# Tuning an antibody Fv against an AlpA family regulator

The target is an AlpA family transcriptional regulator from Actinomycetes, or possibly one domain of it. The binder, an antibody Fv, covers an acidic loop, a helix with both charged and nonpolar side chains, and the proline-rich tail beyond it. All structures and changes in binding described here come from prediction, not measurement.

Target sequence: MSRHLMGAGEIAKRLGLSRQRVQQLAERDDWPEPFDELAMGRVWLISDIEAWIQRQRIEQRSGEPPPET

Starting design: VH: EVQLVQSGAEVKKPGSSVKVSCKASGYRPKFRVIHWVRQAPGQSLEWIGYIGSKSGRTDYNQKFKNRATLTVDNPTNTAYMELSSLRSEDTAFYYCVNDQPPRYYWGQGTLVTVSS VL: DIQLTQSPSTLSASVGDRVTITCRASESLSYEGVTLSTWFQQKPGKAPKLLMYAALPDLSGVPSRFSGSGSGTEFTLTISSLQPDDFATYYCQQEYYYRWSFGQGTKVEVK

In silico complex, binder last:
């Protein structure tokens, strides 16, 4: 495993989720675009995944509903 | 490696509309969340709104909510920003931005000039 | 929406100076050590370039002389030793729920 890249399995482990749940997250508008697609599957930059995680934490922990419009 | 190429400069009369295009190209050119930002010459940056490329969900700066329309055409990898009821204070560079932190891809900007 | 106010609006400095730009938010941008304070650099005729993104370390291509700090509603960008390439306008930004706000900008110009 490259120290710069993650596949779906590595992402699932990082998030504490199933691979199926990661596939569902990947349908979101804000899910990071893959760095490349290999015969064995898509790969992402670790920095893109960590940025996505940080953004989700703040939104989840605010406790407030999204601002109107 | 991803490039956002915007349509060319436009000169418009007050009261008309403008539609700026933003095409993604390069290696694996896909939009995620596309933001539009404008900047009047010598002024600060101003957020217009965003569109989610997969869902089509939009959200707008309240200032532009009644005049701006954001769309995306996924088959052509092209996003659009339409601004109606133009006035002189709408003269600005308009940028599209593909939101992929920590990497933001900005278009080159489109100058829209509104004059009588 | 979150309003951002930068100070100063203009800053005159010489190469080698330590430069500090302050951004004040109308609401807290910090939670449990995570900060949603983002900084862009813009040169005339160019689109803005990302310098600092939230709490992420080591943005590629950003010199180590740039650093960010702060918590709550007040955040700073510091340039430890100003270089000729650093004369530009700097914007703070926030992106809570994908709604963006920018500070009004700070122009760093030659003294």

Residues are numbered sequentially along each chain, not by an antibody numbering scheme. At the outset, the heavy chain faces the target loop holding D29, D30 and E33. The light chain lies along target Q54, I58 and E59 and reaches the tail, while both chains meet target R55.

## The target's tail and acidic loop

Light-chain Y97R is predicted to improve binding. In CDR-L3, the tyrosine rests against target E59 and P67 and hydrogen-bonds to S62 and the backbones of E59 and E64. Arginine keeps the packing and a bond from its own backbone to E59, but trades the other hydrogen bonds for one to the backbone of target P65. Light-chain Y31, V34 and Y96 also gain contacts. A nitrogen-rich donor may suit this acidic stretch and its backbone carbonyls better than tyrosine does. Y97R is carried forward.

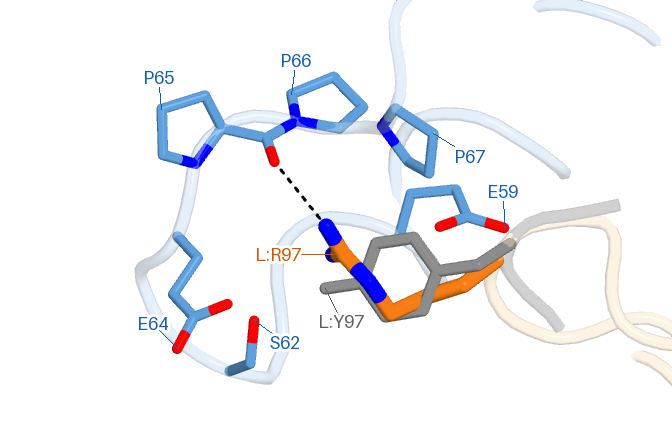
Light-chain Y97R near target E59, S62, P65 and P67, with the old side chain in gray, the new one in orange and target residues in blue. The close-ups each come from a single predicted structure, whose polar contacts are dashed; the text goes by what most predictions agree on, which may be fewer bonds.

For this binder, heavy-chain S53G is predicted to be binding-neutral. Serine and glycine alike only graze target D29 from CDR-H2, so the hydroxyl seems to contribute little. Heavy-chain Q100 gains a hydrogen bond to target D48 without evident benefit, and the serine stays.

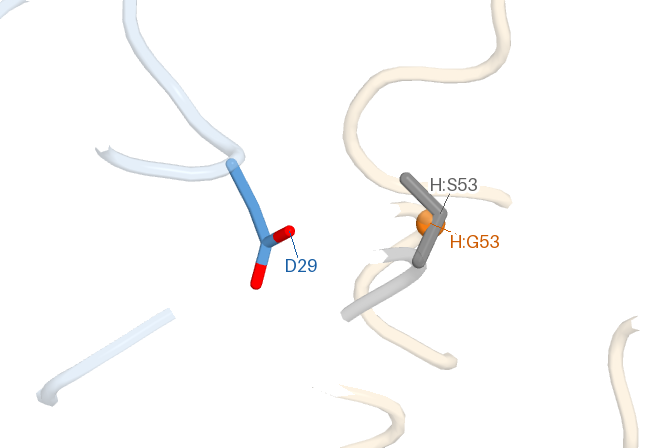
Heavy-chain S53G beside target D29.

Per the model, binding after light-chain R97H moves neither up nor down relative to the best design so far. Histidine keeps the backbone bond to target E59 and the contact with P67. It loses the reach to P65 but hydrogen-bonds to E59 through its side chain. Since histidine is mostly uncharged, this position may need a suitable donor more than a full positive charge. Arginine is retained.

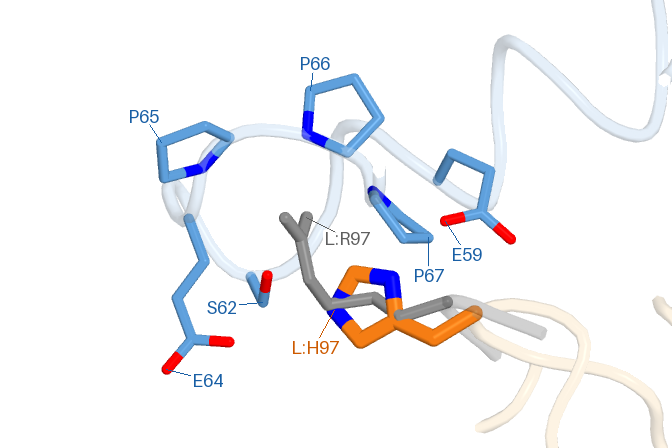
Light-chain R97H among target E59, S62, P65 and P67.

## The rim and the target's helix

Swapped in together, heavy-chain R28G and light-chain L56S do not appreciably alter predicted binding. Glycine gives up a CDR-H1 salt bridge to target D36, and serine gives up the leucine's CDR-L2 contact with target A51. Both contacts look dispensable, although a new salt bridge between light-chain R97 and target E59 could mask a cost. Neither substitution is kept.

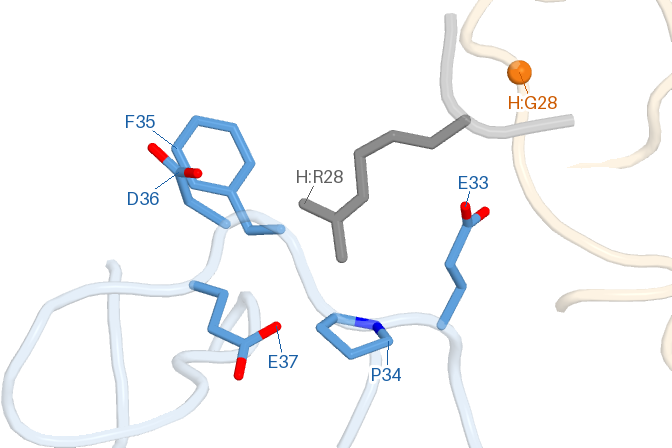
Heavy-chain R28G beside the target stretch from E33 to E37.

With light-chain Y31W, modelled affinity for the target is maintained. The CDR-L1 tyrosine lies against target I58, Q60 and R61, and tryptophan keeps I58 and R61. Either ring can apparently cover these side chains, and the larger one brings no advantage. Tyrosine stays.

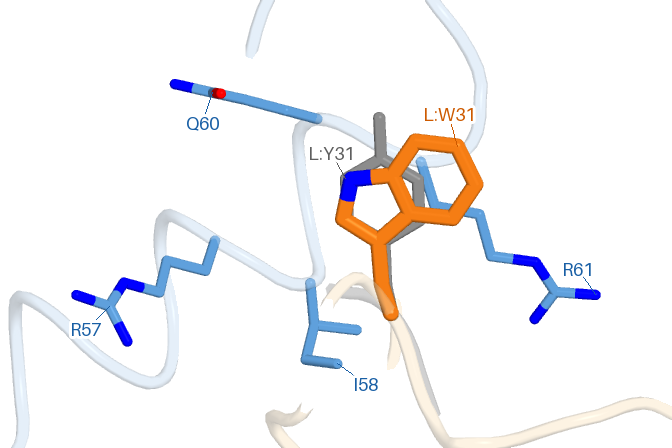
Light-chain Y31W with target R57, I58, Q60 and R61.

If light-chain L56N is engineered into this binder, the target is expected to find it an essentially unchanged partner. Asparagine leaves target A51 and only brushes Q54, while light-chain L59 picks up target S47. This again suggests that little depends on the leucine's small nonpolar contact. The substitution is set aside.

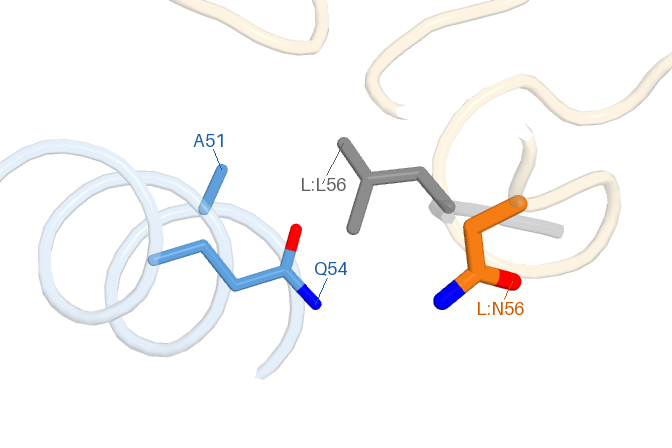
Light-chain L56N near target A51 and Q54.

Light-chain A55L probably makes no difference to binding, as modelled. Neither residue holds a steady target contact from this CDR-L2 position. Nearby, light-chain L56 gains target Q54 and light-chain L59 gains S47 and A51, but these additions at the rim seem to count for little. Alanine remains.

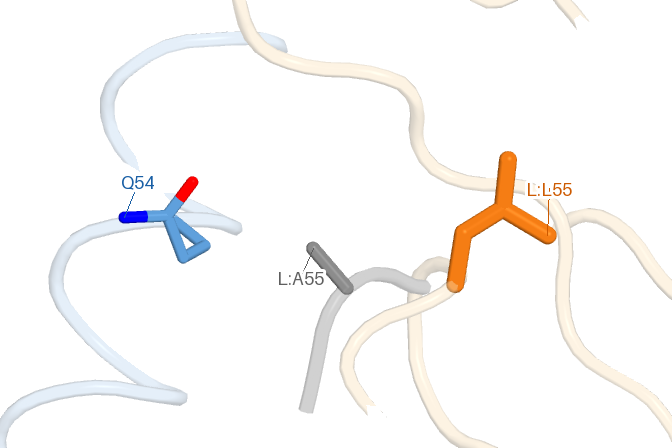
Light-chain A55L with target Q54.

For this binder, light-chain T35V comes out binding-neutral in the model. The CDR-L1 threonine just reaches target I58, and the similarly shaped valine has no lasting contact. Replacing a hydroxyl with a methyl offers little where there is hardly any target surface to bury. Threonine is kept.

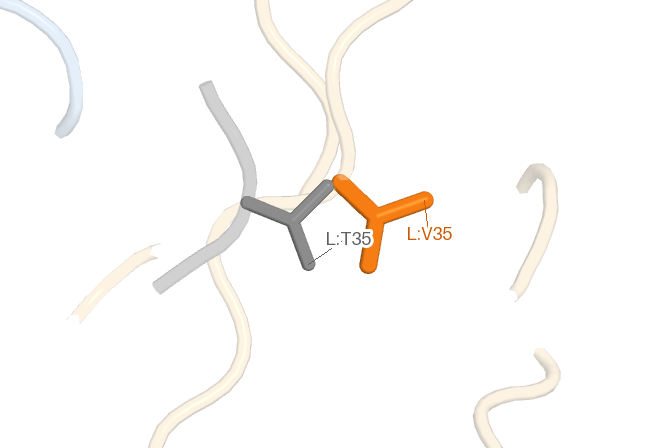
Light-chain T35V, with no target residue close enough to be drawn.

After light-chain Y96W, computed binding stays level with the best design so far. The CDR-L3 tyrosine sits against target I58, E59 and R61 and hydrogen-bonds to S62. Tryptophan lies against E59 and S62 without that bond, which suggests that a broad ring can serve here without the hydroxyl. The design keeps tyrosine.

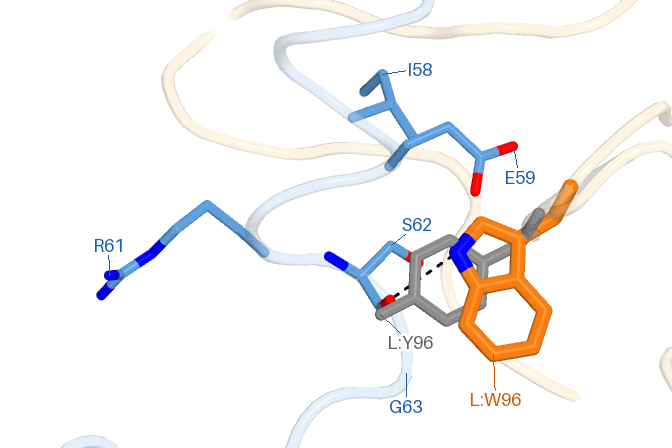
Light-chain Y96W among target I58, E59, R61 and S62.

Swapped into the best design so far, light-chain E32I impairs predicted binding. The CDR-L1 glutamate forms a salt bridge with target R57, whereas isoleucine makes only glancing contact with R61. Light-chain E27 and S28 also lose their salt bridge and backbone hydrogen bond to target R61. The likely lesson is that this arginine-rich face prefers an acidic partner to a nonpolar one. Glutamate stays.

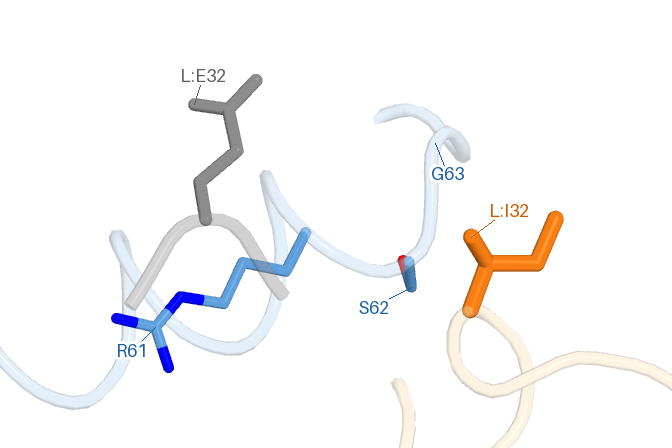
Light-chain E32I near target R61, S62 and G63, with the old binder laid onto the new pose.

## Both sides of the paratope

With heavy-chain K30S and D99Q together, predicted affinity improves. In CDR-H1, the lysine hardly reaches target E33, but serine hydrogen-bonds to it. In CDR-H3, glutamine gives up the aspartate's salt bridge to target R55, while light-chain E95 gains a backbone hydrogen bond to that arginine. A short, well-placed donor may serve E33 better than a flexible charge, and R55 may have enough partners without the aspartate. Neither substitution is tested alone, so the credit goes to the pair, and both are carried forward.

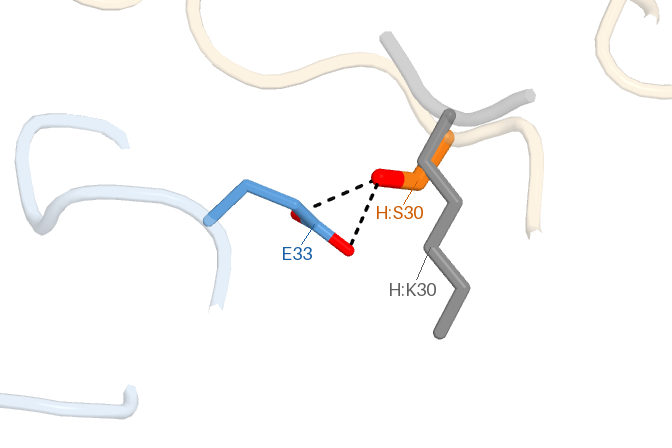
Heavy-chain K30S beside target E33.

If heavy-chain S55R and light-chain S28M are engineered in, the target is expected to find the binder a far looser partner. Beforehand, the heavy-chain serine holds target D29 through both backbone and hydroxyl, and the light-chain serine's backbone bonds to target R61. The variant cannot be placed reliably on the target, so its contacts are unknown. Arginine might be too bulky for the close fit at D29 despite its complementary charge, but either substitution could be responsible. Both are dropped.

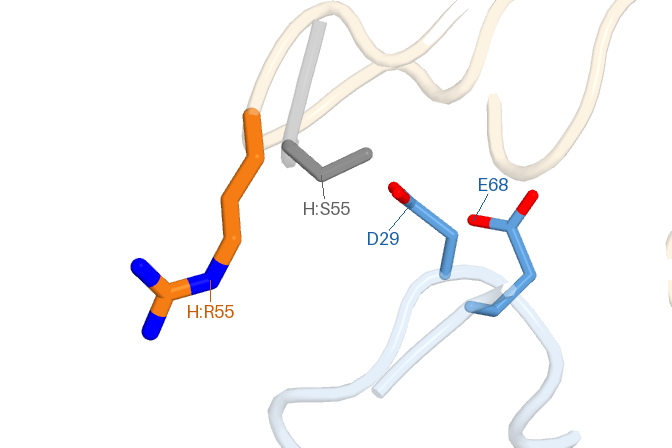
Heavy-chain S55R near target D29 and E68, with the variant laid onto the earlier design's pose.

Heavy-chain V33I is expected to improve binding. The CDR-H1 valine touches target D29, and isoleucine extends that contact to D30. Heavy-chain R32 also settles against target W31, and light-chain framework Y53 gains a hydrogen bond to target R55. The extra carbon plausibly fills a small gap against the loop while preserving valine's branched shape. V33I is carried forward.

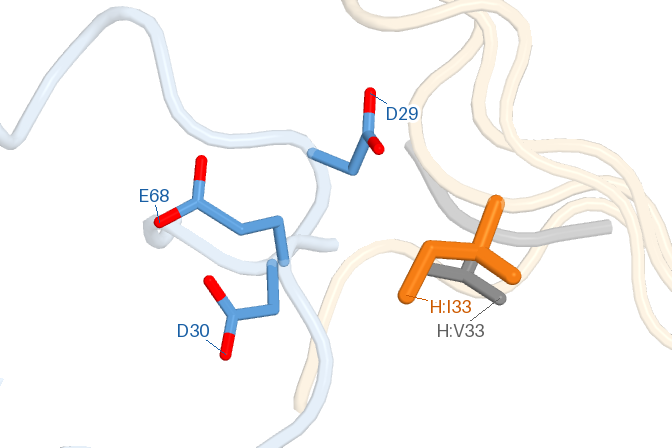
Heavy-chain V33I with target D29, D30 and E68.

For this binder, heavy-chain P29S combined with light-chain V34K is predicted to hinder binding. The proline has no steady target contact, whereas serine bonds through its backbone to target E33. Heavy-chain R28 gains contacts with target E33 and F35, but heavy-chain S30, R32 and Q100 lose contacts with E33. Lysine, like valine, lies against target Q54 and I58, though it brings a positive charge near target R57. A rearranged CDR-H1, charge repulsion or both could explain the decline. Neither substitution is kept.

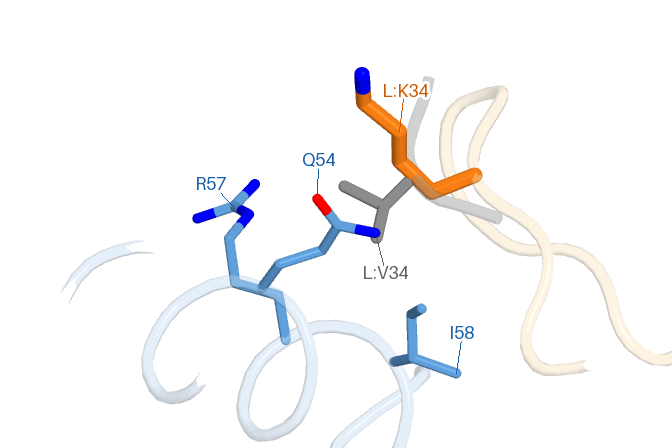
Light-chain V34K with target Q54, R57 and I58.

Per the model, binding after light-chain L56S and Y96T moves sharply downward. Serine loses an already faint contact with target A51, and threonine only skims target E59 and R61, which the tyrosine covers. Light-chain E27, E95 and R97 also lose bonds to target R61, R55 and P65, respectively. Earlier variants tolerate polar residues at position 56 and tryptophan at 96, so loss of the ring is the likelier cause, though Y96T is not tested alone. The pair is discarded.

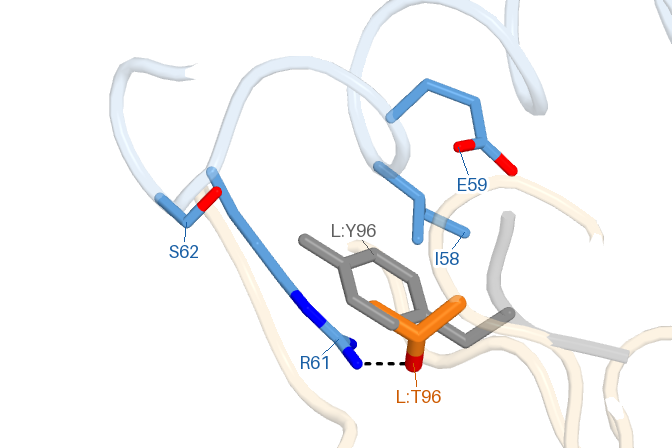
Light-chain Y96T among target I58, E59, R61 and S62.

## CDR-H1 and the backbone of the acidic loop

Swapped into the best design so far, heavy-chain R32F greatly impairs predicted binding. The arginine hydrogen-bonds to the backbones of target A26, R28 and W31, lies against D29, W31 and E33, and forms a salt bridge with E33. Phenylalanine retains only packing against E33, and heavy-chain S53 loses its backbone bond to target D29. A ring supplies bulk but no donors for the loop's carbonyls, which probably explains the loss. Arginine stays.

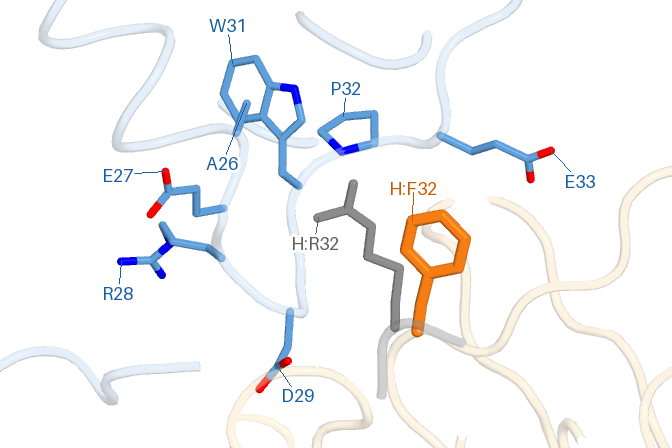
Heavy-chain R32F with the target loop, including A26, R28, D29, W31 and E33.

With heavy-chain R32E, modelled affinity is much worse. Glutamate replaces the arginine's whole network with no steady contact, and neighbouring contacts with target D29 and E33 disappear too. Its carboxylate cannot donate hydrogen bonds to carbonyls and is likely repelled by the acidic loop. Both replacements thus point to a need for arginine's donors and positive charge, and it is retained.

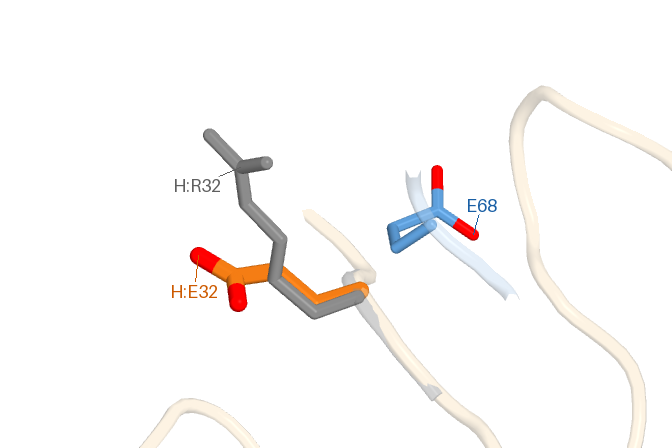
Heavy-chain R32E with target E68, the old binder laid onto the new pose.

## The assembled interface

The best design overall carries heavy-chain K30S, V33I and D99Q and light-chain Y97R. It is predicted to bind far better than the starting design, with moderate confidence in the modelled interface.

Final design: VH: EVQLVQSGAEVKKPGSSVKVSCKASGYRPSFRIIHWVRQAPGQSLEWIGYIGSKSGRTDYNQKFKNRATLTVDNPTNTAYMELSSLRSEDTAFYYCVNQQPPRYYWGQGTLVTVSS VL: DIQLTQSPSTLSASVGDRVTITCRASESLSYEGVTLSTWFQQKPGKAPKLLMYAALPDLSGVPSRFSGSGSGTEFTLTISSLQPDDFATYYCQQEYRYRWSFGQGTKVEVK

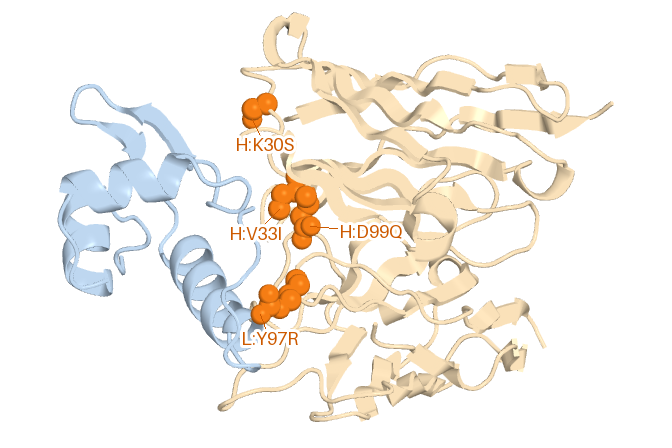
The whole final complex, with the target in pale blue, the binder in pale orange and side chains that differ from the start as orange spheres.

## What this target wants from a binder

At the acidic loop, the predictions favor arginine at heavy-chain 32, bonding to the target backbone and E33, with isoleucine at heavy-chain 33 against D29 and D30. They favor heavy-chain S30 and Q99 as a pair, and support keeping heavy-chain S55 as a small hydrogen-bonding partner for target D29.

Along the helix and tail, they favor arginine or histidine at light-chain 97, an aromatic ring at light-chain 96 and 31, and glutamate at light-chain 32 near the target's arginines. In the final model, light-chain Y53, E95 and Y98 hold target R55, while light-chain V34 and L36 cover target I58.

The predictions argue against an aromatic or acidic residue at heavy-chain 32 and a nonpolar one at light-chain 32. Shrinking light-chain 96 is probably costly too. Heavy-chain S55R with light-chain S28M, and heavy-chain P29S with light-chain V34K, are combinations to avoid, though the blame within each is unresolved. The substitutions tried at heavy-chain 28 and 53 and light-chain 35, 55 and 56 offer no predicted gain.